Researcher: A phenylalanine on a target loop sits between both antibody chains. The target is a bacterial MmcQ/YjbR family DNA-binding protein: MDGDQVRNWLRGQPGASETTPFGPDALVYKVGGKMFAVTPLDGSTVTLKCDPGWASVLRAQHSQITPGYHTNKRHWNTVRIDAALPSDLVLEMLEHSYTLVVDSLSRPARSRLRSSS

The starting Fv is: VH: EVQLVESGGDLVKPGGSLKLSCAASGFTLEDYEVSWVRQTPDKRLEWVATISQGDKKQYYPDTVKGRFTISRDNAKNTLYLQMSSLKSEDTAMYYCTRDLEIGEFLLYALAYWGQGTSVTVSS VL: NIMMTQSPSSLAVSAGEKVTMNCKSSQSVKPSMFFRNDLAWYQQKPGQSPKLLIYWISYRHSGVPDRFTGSGSGTDFTLTISSVQTEDLAVYYCHQNTGDGRITFGGGTKLEIK

Predicted structure:
Amino acid sequence: MDGDQVRNWLRGQPGASETTPFGPDALVYKVGGKMFAVTPLDGSTVTLKCDPGWASVLRAQHSQITPGYHTNKRHWNTVRIDAALPSDLVLEMLEHSYTLVVDSLSRPARSRLRSSS
Amino acid sequence: EVQLVESGGDLVKPGGSLKLSCAASGFTLEDYEVSWVRQTPDKRLEWVATISQGDKKQYYPDTVKGRFTISRDNAKNTLYLQMSSLKSEDTAMYYCTRDLEIGEFLLYALAYWGQGTSVTVSS
Amino acid sequence: NIMMTQSPSSLAVSAGEKVTMNCKSSQSVKPSMFFRNDLAWYQQKPGQSPKLLIYWISYRHSGVPDRFTGSGSGTDFTLTISSVQTEDLAVYYCHQNTGDGRITFGGGTKLEIK
């Protein structure tokens, strides 16, 4: 997956919003008011929420996956978007981040997402 | 709430050693970059040491490198500064500090400070 | 090695007056979510620990009154207090933080109220 494909996937998620709360150089993706992804405009990386156990395994197996920059490193990974990572792994990490954040939402917020999808 | 409480400051002779502690509560110390900053008698602030999340890297200015060691005990949620070969210019109030966090972002501005612990190096 | 210079070293004003103090760095500042290079301002009242006022050049920390404004770009930055209150008596410090873990403070500006 390239940077454009990643951003298109992020924008396409139910209830997703794209904002720039820290200036124009960083795109922040939220669902239910909570962040699930951050990416630079050039699409060179994506920072994603991750289960701490899996985050540690991913970092050990792939040099492209590092602790999240400007984030709690137990729960966030920064993923370099290049041709070296399998597209199905990148997609799995994207889906995992979105799912973790949706599962953390209040019942009213989750219900709103399901009815709008 | 986030709290930082320094202890272990004392009067020490030149060439001596001292270990400072900073007890952290309200957050998991291992998940943050934390620093020691000192304030000398002339009121200047001077950075002394930083330890990265997960203890991967430690940083020091040249003025203390080789003499000071930052560490933490994650089981006790406590930060340490081991000082050796102490000099009169190490006389200061020593603060431990933690970075600002907004919406799970760490912004590396020193938002939390303890009350400080006083170190005097004098013969 | 970053050098931070603050001016003036001290000033005295009457309550209600506007105050501007300056901070100059030997290295350009550009805050980003993808690297560390930022500038912050701190207030230290007599007998207290330093307190964060401004981060990322211009963002007010929670609880900081809106009379405090940070501005600037490149190597030149200012802290402005639009209408000084008596409780603003303090020393003000600027600070730059970089990706190599280096933290540098300015020498401070002491604000006194007449």
């Amino acid at each position: 997956m390239d940077g454009d494909q990643v951003r298109n996937w992020l924008r396409g998620q139910p209830g997703a919003s794209e904002t720039t709360p820290f200036g124009p150089d960083a795109l922040v993706y939220k669902v239910g008011g909570k962040m699930f992804a951050v990416t630079p405009l050039d699409g060179s990386t994506v920072t994603l929420k991750c289960d701490p156990g899996w985050a540690s395994v991913l970092r050990a197996q792939h040099s492209q996956i590092t602790p999240g920059y400007h984030t709690n490193k137990r729960h966030w990974n920064t993923v370099r978007i290049d041709a070296a990572l399998p597209s199905d792994l990148v997609l799995e990490m994207l889906e995992h981040s979105y799912t973790l954040v949706v599962d953390s939402l209040s019942r009213p917020a989750r219900s709103r997402l399901r009815s709008s999808s | 709430e986030v709290q930082l409480v320094e202890s272990g400051g004392d009067l020490v002779k030149p060439g001596g050693s001292l270990k400072l502690s900073c007890a952290a509560s309200g957050f998991t110390l291992e998940d943050y970059e934390v620093s020691w900053v000192r304030q000398t008698p002339d009121k200047r602030l001077e950075w002394v040491a930083t330890i990265s999340q997960g203890d991967k890297k430690q940083y020091y200015p040249d003025t203390v490198k080789g003499r000071f060691t930052i560490s933490r005990d994650n089981a006790k949620n406590t930060l340490y500064l081991q000082m050796s070969s102490l000099k009169s210019e190490d006389t200061a109030m020593y603060y431990c500090t933690r970075d600002l966090e907004i919406g799970e972002f760490l912004l590396y501005a020193l938002a939390y400070w303890g009350q400080g612990t006083s170190v005097t190096v004098s013969s | 090695n970053i050098m931070m210079t603050q001016s003036p070293s001290s000033l005295a004003v009457s309550a209600g007056e506007k105050v501007t103090m300056n901070c100059k760095s030997s290295q350009s500042v550009k805050p980003s979510m993808f690297f560390r290079n930022d500038l912050a301002w701190y207030q230290q009242k007599p007998g207290q620990s330093p307190k964060l006022l401004i981060y990322w050049i211009s963002y007010r920390h929670s609880g900081v009154p809106d009379r405090f404004t940070g501005s600037g770009s490149g190597t030149d930055f200012t802290l402005t207090i639009s209408s000084v209150q008596t409780e603003d008596l303090a020393v003000y410090y600027c600070h730059q933080n970089t990706g190599d873990g280096r933290i540098t403070f300015g020498g401070g500006t002491k604000l006194e109220i007449k």

Modeller: That is target Phe22, which lies near a hydrophobic patch around Met35 and Val38. The antibody also meets a polar target loop, Tyr69 to Arg74. Every structure and binding outcome here comes from computation, not measurement. Numbering is sequential along each chain, and antibody residues carry a VH or VL label while target residues do not.

Researcher: VL Phe34 rests against Ala26, Val38, Thr39 and Pro40. How would you categorise VL Phe34Ala?

Modeller: Affinity-reducing, by prediction. No reliable pose emerges, so the new contacts are unknown. A methyl group is probably too small for the surface the ring covers.

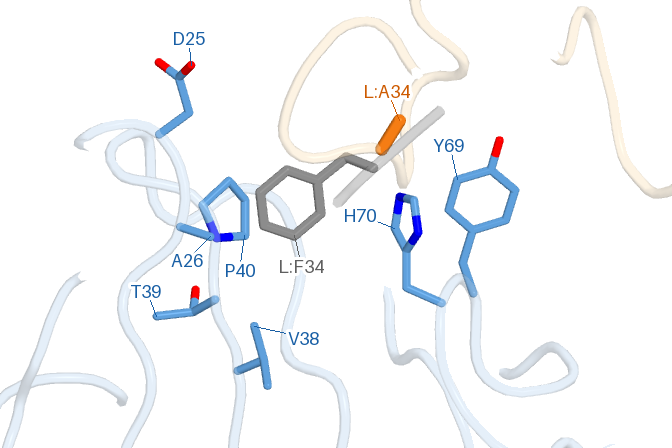
VL Phe34Ala beside Ala26, Val38, Thr39 and Pro40, with the old side chain gray, the new one orange and target residues blue. Dashes in these pictures mark polar contacts in a single prediction; some don't hold up in repeat predictions, and the text doesn't count them.

Researcher: VH Gln53 touches Lys73 and hydrogen-bonds to the backbone of Thr71 and Lys73. Does VH Gln53Pro, with VL Phe34Met, give the target a stronger partner?

Modeller: No, a weaker one is predicted, so the starting design remains the incumbent, our best so far. Proline still touches Lys73 but loses the hydrogen bonds, while methionine meets Pro40 and Tyr69. The lost bonds may matter, though either swap could be responsible.

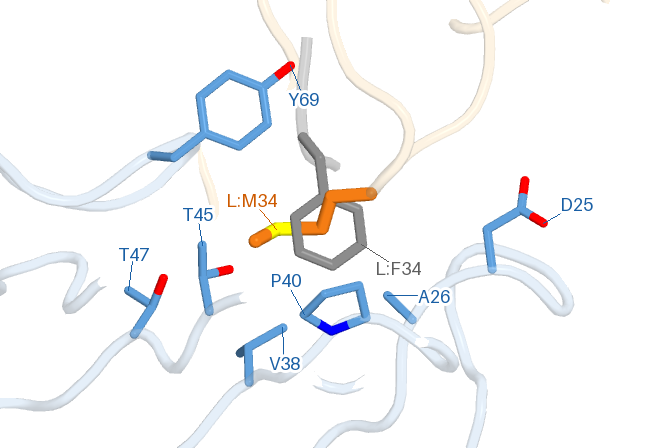
VL Phe34Met with target Ala26, Val38, Pro40 and Tyr69.

Researcher: Does replacing that same glutamine alone, as VH Gln53Asp, strengthen or weaken the complex?

Modeller: It strengthens the modelled complex and is carried forward. Aspartate keeps the Lys73 backbone bond and adds a salt bridge to its side chain. That charge pairing seems to outweigh VH Glu104 losing its Lys49 salt bridge and Trp76 hydrogen bond.

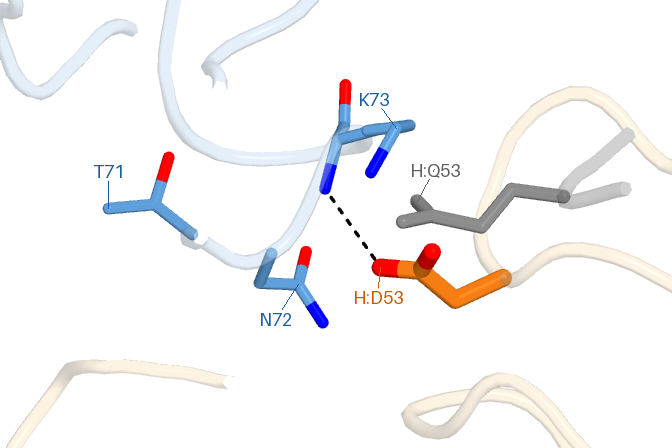
VH Gln53Asp beside target Thr71, Asn72 and Lys73.

Researcher: VL Met33 contacts Phe22, Ala26 and His70, and VL Trp56 lies against Phe22. How do VL Met33Ile and VL Trp56Met classify together?

Modeller: As affinity-enhancing in the prediction, so both join the incumbent. Isoleucine retains only His70, methionine stays on Phe22, and VH Glu104 gains a bond to the Met35 backbone. A flexible side chain may fit Phe22 better than a bulky indole, but this variant cannot separate the swaps.

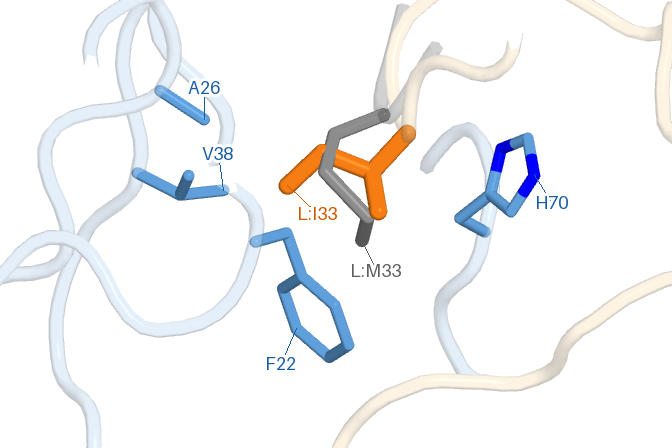
VL Met33Ile among target Phe22, Ala26, Val38 and His70.

Researcher: VH Asp53 pairs with Lys73, and VL Asp38 grazes His70. Would VH Asp53Lys with VL Asp38Gly make a stronger partner than the incumbent?

Modeller: No, a far weaker one is expected. The new lysine contacts Thr71 and Asn72, the Lys73 salt bridge disappears, and glycine makes no lasting contact. VH Glu104 regains Lys49 but leaves Met35. Repulsion from Lys73 is a plausible cause, although glycine could also loosen its own loop.

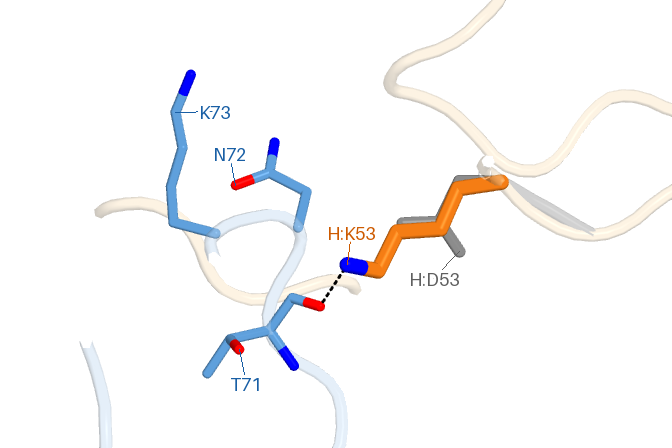
VH Asp53Lys near target Thr71, Asn72 and Lys73, with the old binder overlaid on the new pose.

Researcher: VH Phe105 sits against Phe22, Val28, Met35 and Val38, and VL Phe34 still covers Ala26, Val38, Thr39 and Pro40. Do VH Phe105Ile and VL Phe34Met strengthen or weaken the complex?

Modeller: They strengthen it, as computed, and both are kept. Isoleucine holds Phe22 and Met35, while methionine trades Val38 for Tyr69. Neighbours gain contacts: VH Leu106 with His70, VL Phe35 with Ala26, and VL Tyr59 with the Gly23 backbone. Removing the rings may let the loops settle closer. VL Phe34Met also appears in a losing variant, so it cannot simply take the credit.

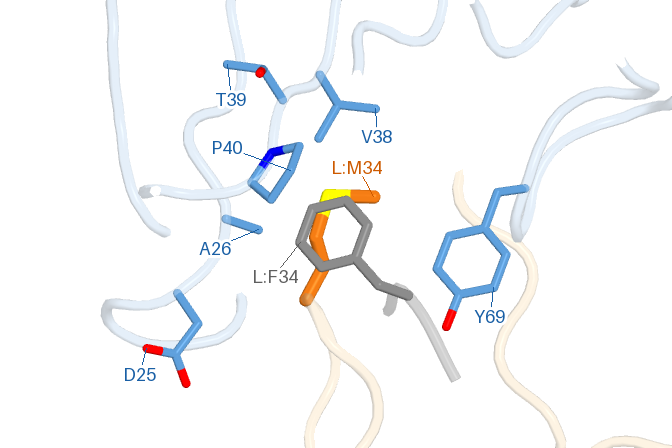
VL Phe34Met near target Ala26, Thr39, Pro40 and Tyr69, with the old binder overlaid on the new pose.

Researcher: VH Glu104 leans on Met35 and Trp76, and VH Tyr108 on His70. Which category fits VH Glu104Arg with VH Tyr108Ser?

Modeller: Sharply affinity-reducing, by prediction. There is no dependable pose to read contacts from. Reversing a charge near Lys49 and removing a ring from His70 could each be costly.

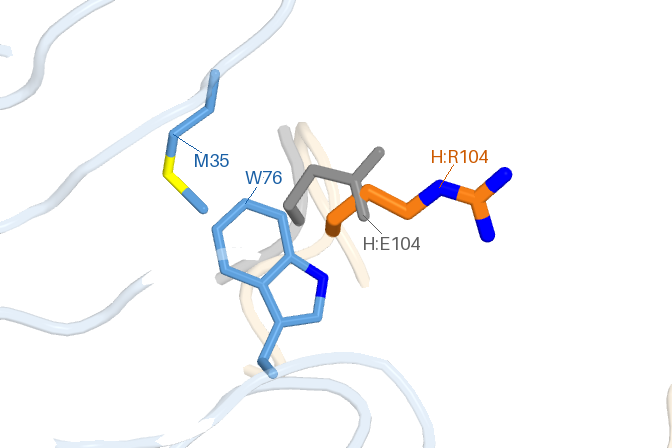
VH Glu104Arg with target Met35 and Trp76.

Researcher: VL Met56 touches Phe22. Does the reversion VL Met56Trp give the target a stronger partner?

Modeller: No, a weaker one in the model, so methionine stays. Tryptophan still reaches Phe22, but VL Tyr59 loses its bond to Gly23, perhaps displaced by the larger ring. This isolates a preference for methionine in the incumbent.

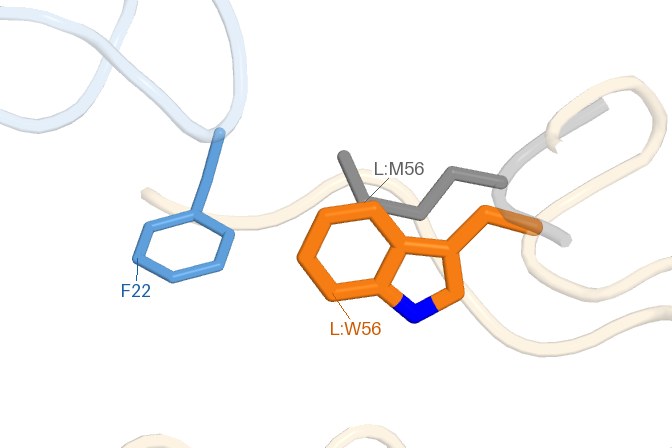
VL Met56Trp beside target Phe22.

Researcher: VH Asp31 hydrogen-bonds to Asn72 and forms a salt bridge with Arg74, while VH Leu107 contacts Phe22. What do VH Asp31Val and VH Leu107Ala do to the complex?

Modeller: They are predicted to weaken it. Valine keeps only a backbone bond to Asn72, and alanine leaves Phe22, just brushing His70. New hydrogen bonds from VH Tyr108 apparently cannot repay the lost charge pair and hydrophobic contact.

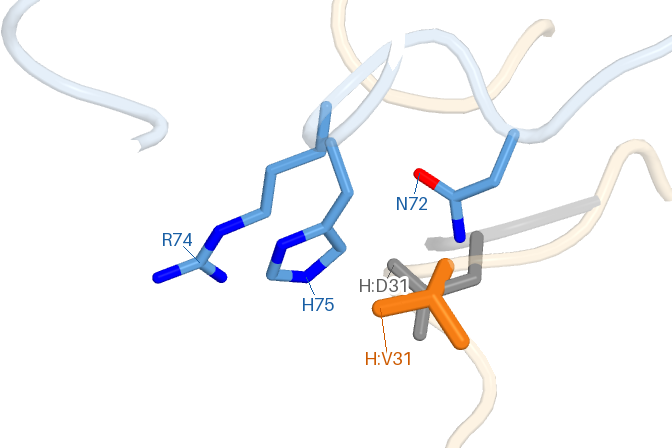
VH Asp31Val beside target Asn72, Arg74 and His75.

Researcher: In the incumbent, VL Ile33 now rests on Pro40 and Tyr69. How would you categorise VL Ile33Lys?

Modeller: About affinity-neutral, as computed, so isoleucine stays. Lysine instead makes a salt bridge with Asp42 and a hydrogen bond to Ser44. These polar contacts seem to be an even trade for the packing.

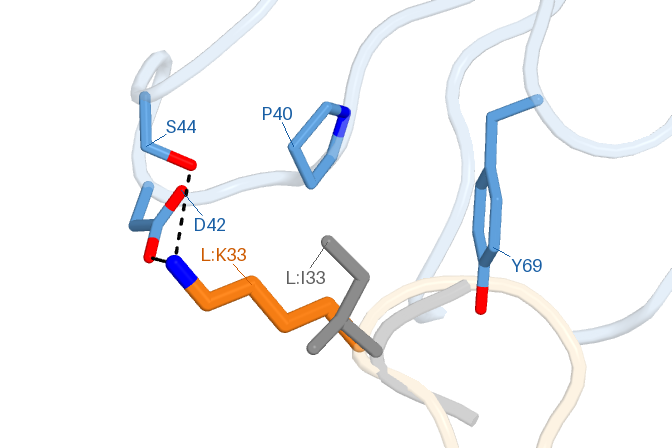
VL Ile33Lys among target Pro40, Asp42, Ser44 and Tyr69.

Researcher: VH Asp31 holds Asn72 and Arg74, and VH Ile102 touches Phe22. Is the variant with VH Asp31Gln and VH Ile102Leu a stronger partner?

Modeller: No, it is modelled as weaker. Leucine keeps Phe22, but glutamine retains only the backbone bond to Asn72. Both variants lacking this aspartate lose the Arg74 salt bridge, which suggests the charge matters, though neither changes it alone.

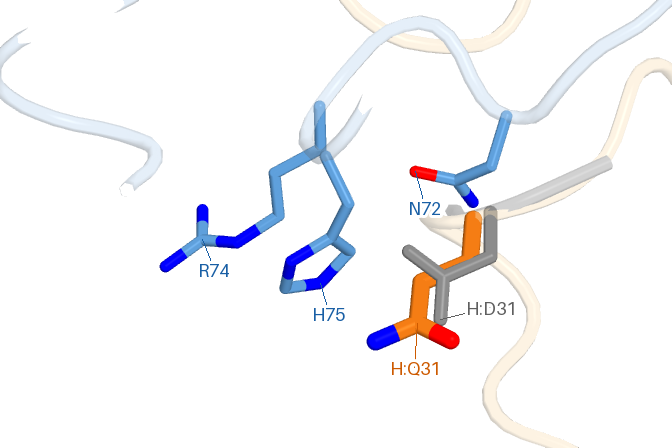
VH Asp31Gln with target Asn72, Arg74 and His75.

Researcher: VH Leu107 lies against Phe22, and VL Ser32 hydrogen-bonds to Tyr69. Do VH Leu107Val and VL Ser32Leu strengthen or weaken the complex?

Modeller: They weaken it in the prediction. Valine only skims Phe22, probably because it is shorter, and leucine scarcely meets Tyr69, with no hydroxyl to offer. Either loss could explain the result.

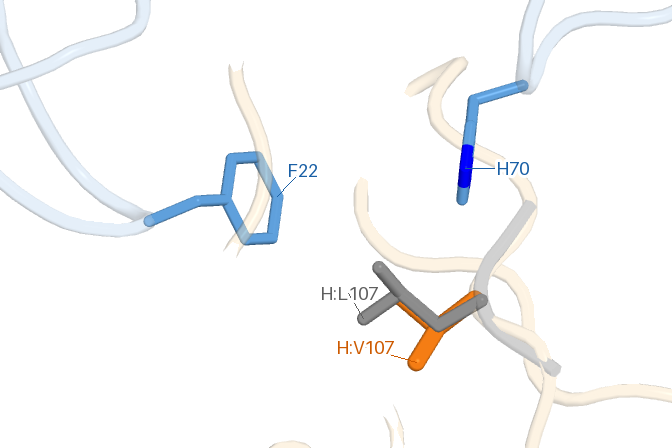
VH Leu107Val near target Phe22 and His70.

Researcher: VH Glu30 hardly reaches Arg74, and VH Glu104 rests on Met35 and Trp76. Where do VH Glu30Gln and VH Glu104Gln fall?

Modeller: They are predicted to be affinity-reducing. VH Gln30 settles against Arg74, while VH Gln104 bonds to the Met35 backbone but leaves Trp76. The contacts give no clear explanation, though removing negative charge may lessen attraction to nearby basic residues.

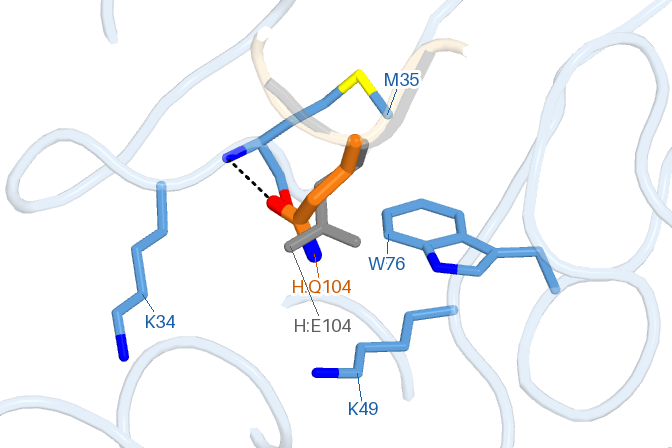
VH Glu104Gln among target Lys34, Met35, Lys49 and Trp76.

Researcher: VH Glu30 grazes Arg74, VH Gly54 has no stable contact, VL Ser32 bonds to Tyr69, and VL Tyr59 meets Phe22 and Gly23. Do VH Glu30Asp, VH Gly54Tyr, VL Ser32Asp and VL Tyr59Asn together make a stronger partner?

Modeller: Yes, a stronger one by prediction, and all are kept. VH Tyr54 lies against Pro67 and Lys73, and VL Asp32 both bonds to Tyr69 and presses against it. VH Asp30 has no persistent contact, and VL Asn59 merely brushes Pro21. The added packing plausibly outweighs the losses, but no swap is isolated.

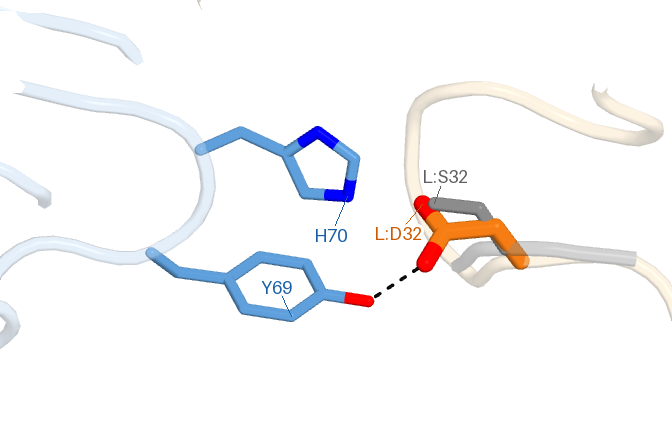
VL Ser32Asp beside target Tyr69 and His70.

Researcher: Which design is best overall?

Modeller: That variant, which has a confidently modelled interface and is predicted to bind far better than the start: VH: EVQLVESGGDLVKPGGSLKLSCAASGFTLDDYEVSWVRQTPDKRLEWVATISDYDKKQYYPDTVKGRFTISRDNAKNTLYLQMSSLKSEDTAMYYCTRDLEIGEILLYALAYWGQGTSVTVSS VL: NIMMTQSPSSLAVSAGEKVTMNCKSSQSVKPDIMFRNDLAWYQQKPGQSPKLLIYMISNRHSGVPDRFTGSGSGTDFTLTISSVQTEDLAVYYCHQNTGDGRITFGGGTKLEIK

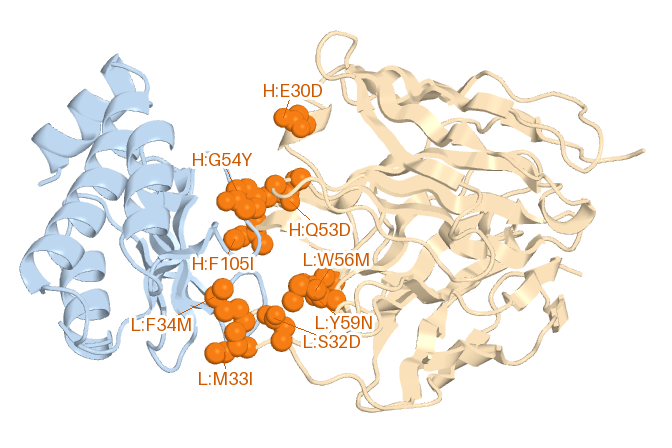
The whole final complex, with the target pale blue, the binder pale orange and side chains that differ from the start as orange spheres.

Researcher: What does this target want from a binder?

Modeller: The predictions favor acids facing the basic loop: VH Asp53 at Lys73, supported by a lone swap, and probably VH Asp31 at Arg74. Along that stretch, the best design also has aromatic VH Tyr54 on Pro67, VH Tyr108 and the VH Leu106 backbone on His70, and a small hydrogen-bonding residue, VL Asp32, at Tyr69.

Around Phe22 they favor mostly aliphatic side chains, namely VH Ile102, VH Ile105, VH Leu107 and VL Met56, alongside VL Phe35, with VL Arg36 pairing with nearby Asp25. VH Glu104 covers Met35 and Trp76. VL position 34 appears to need a sizeable hydrophobic group, whereas VL position 33 accepts isoleucine or lysine.

They disfavor alanine at VL 34 and tryptophan at VL 56. Less certainly, since the evidence comes from combined swaps, they also disfavor shortening VH Leu107 and neutralising or reversing the acids at VH 31, 53 and 104.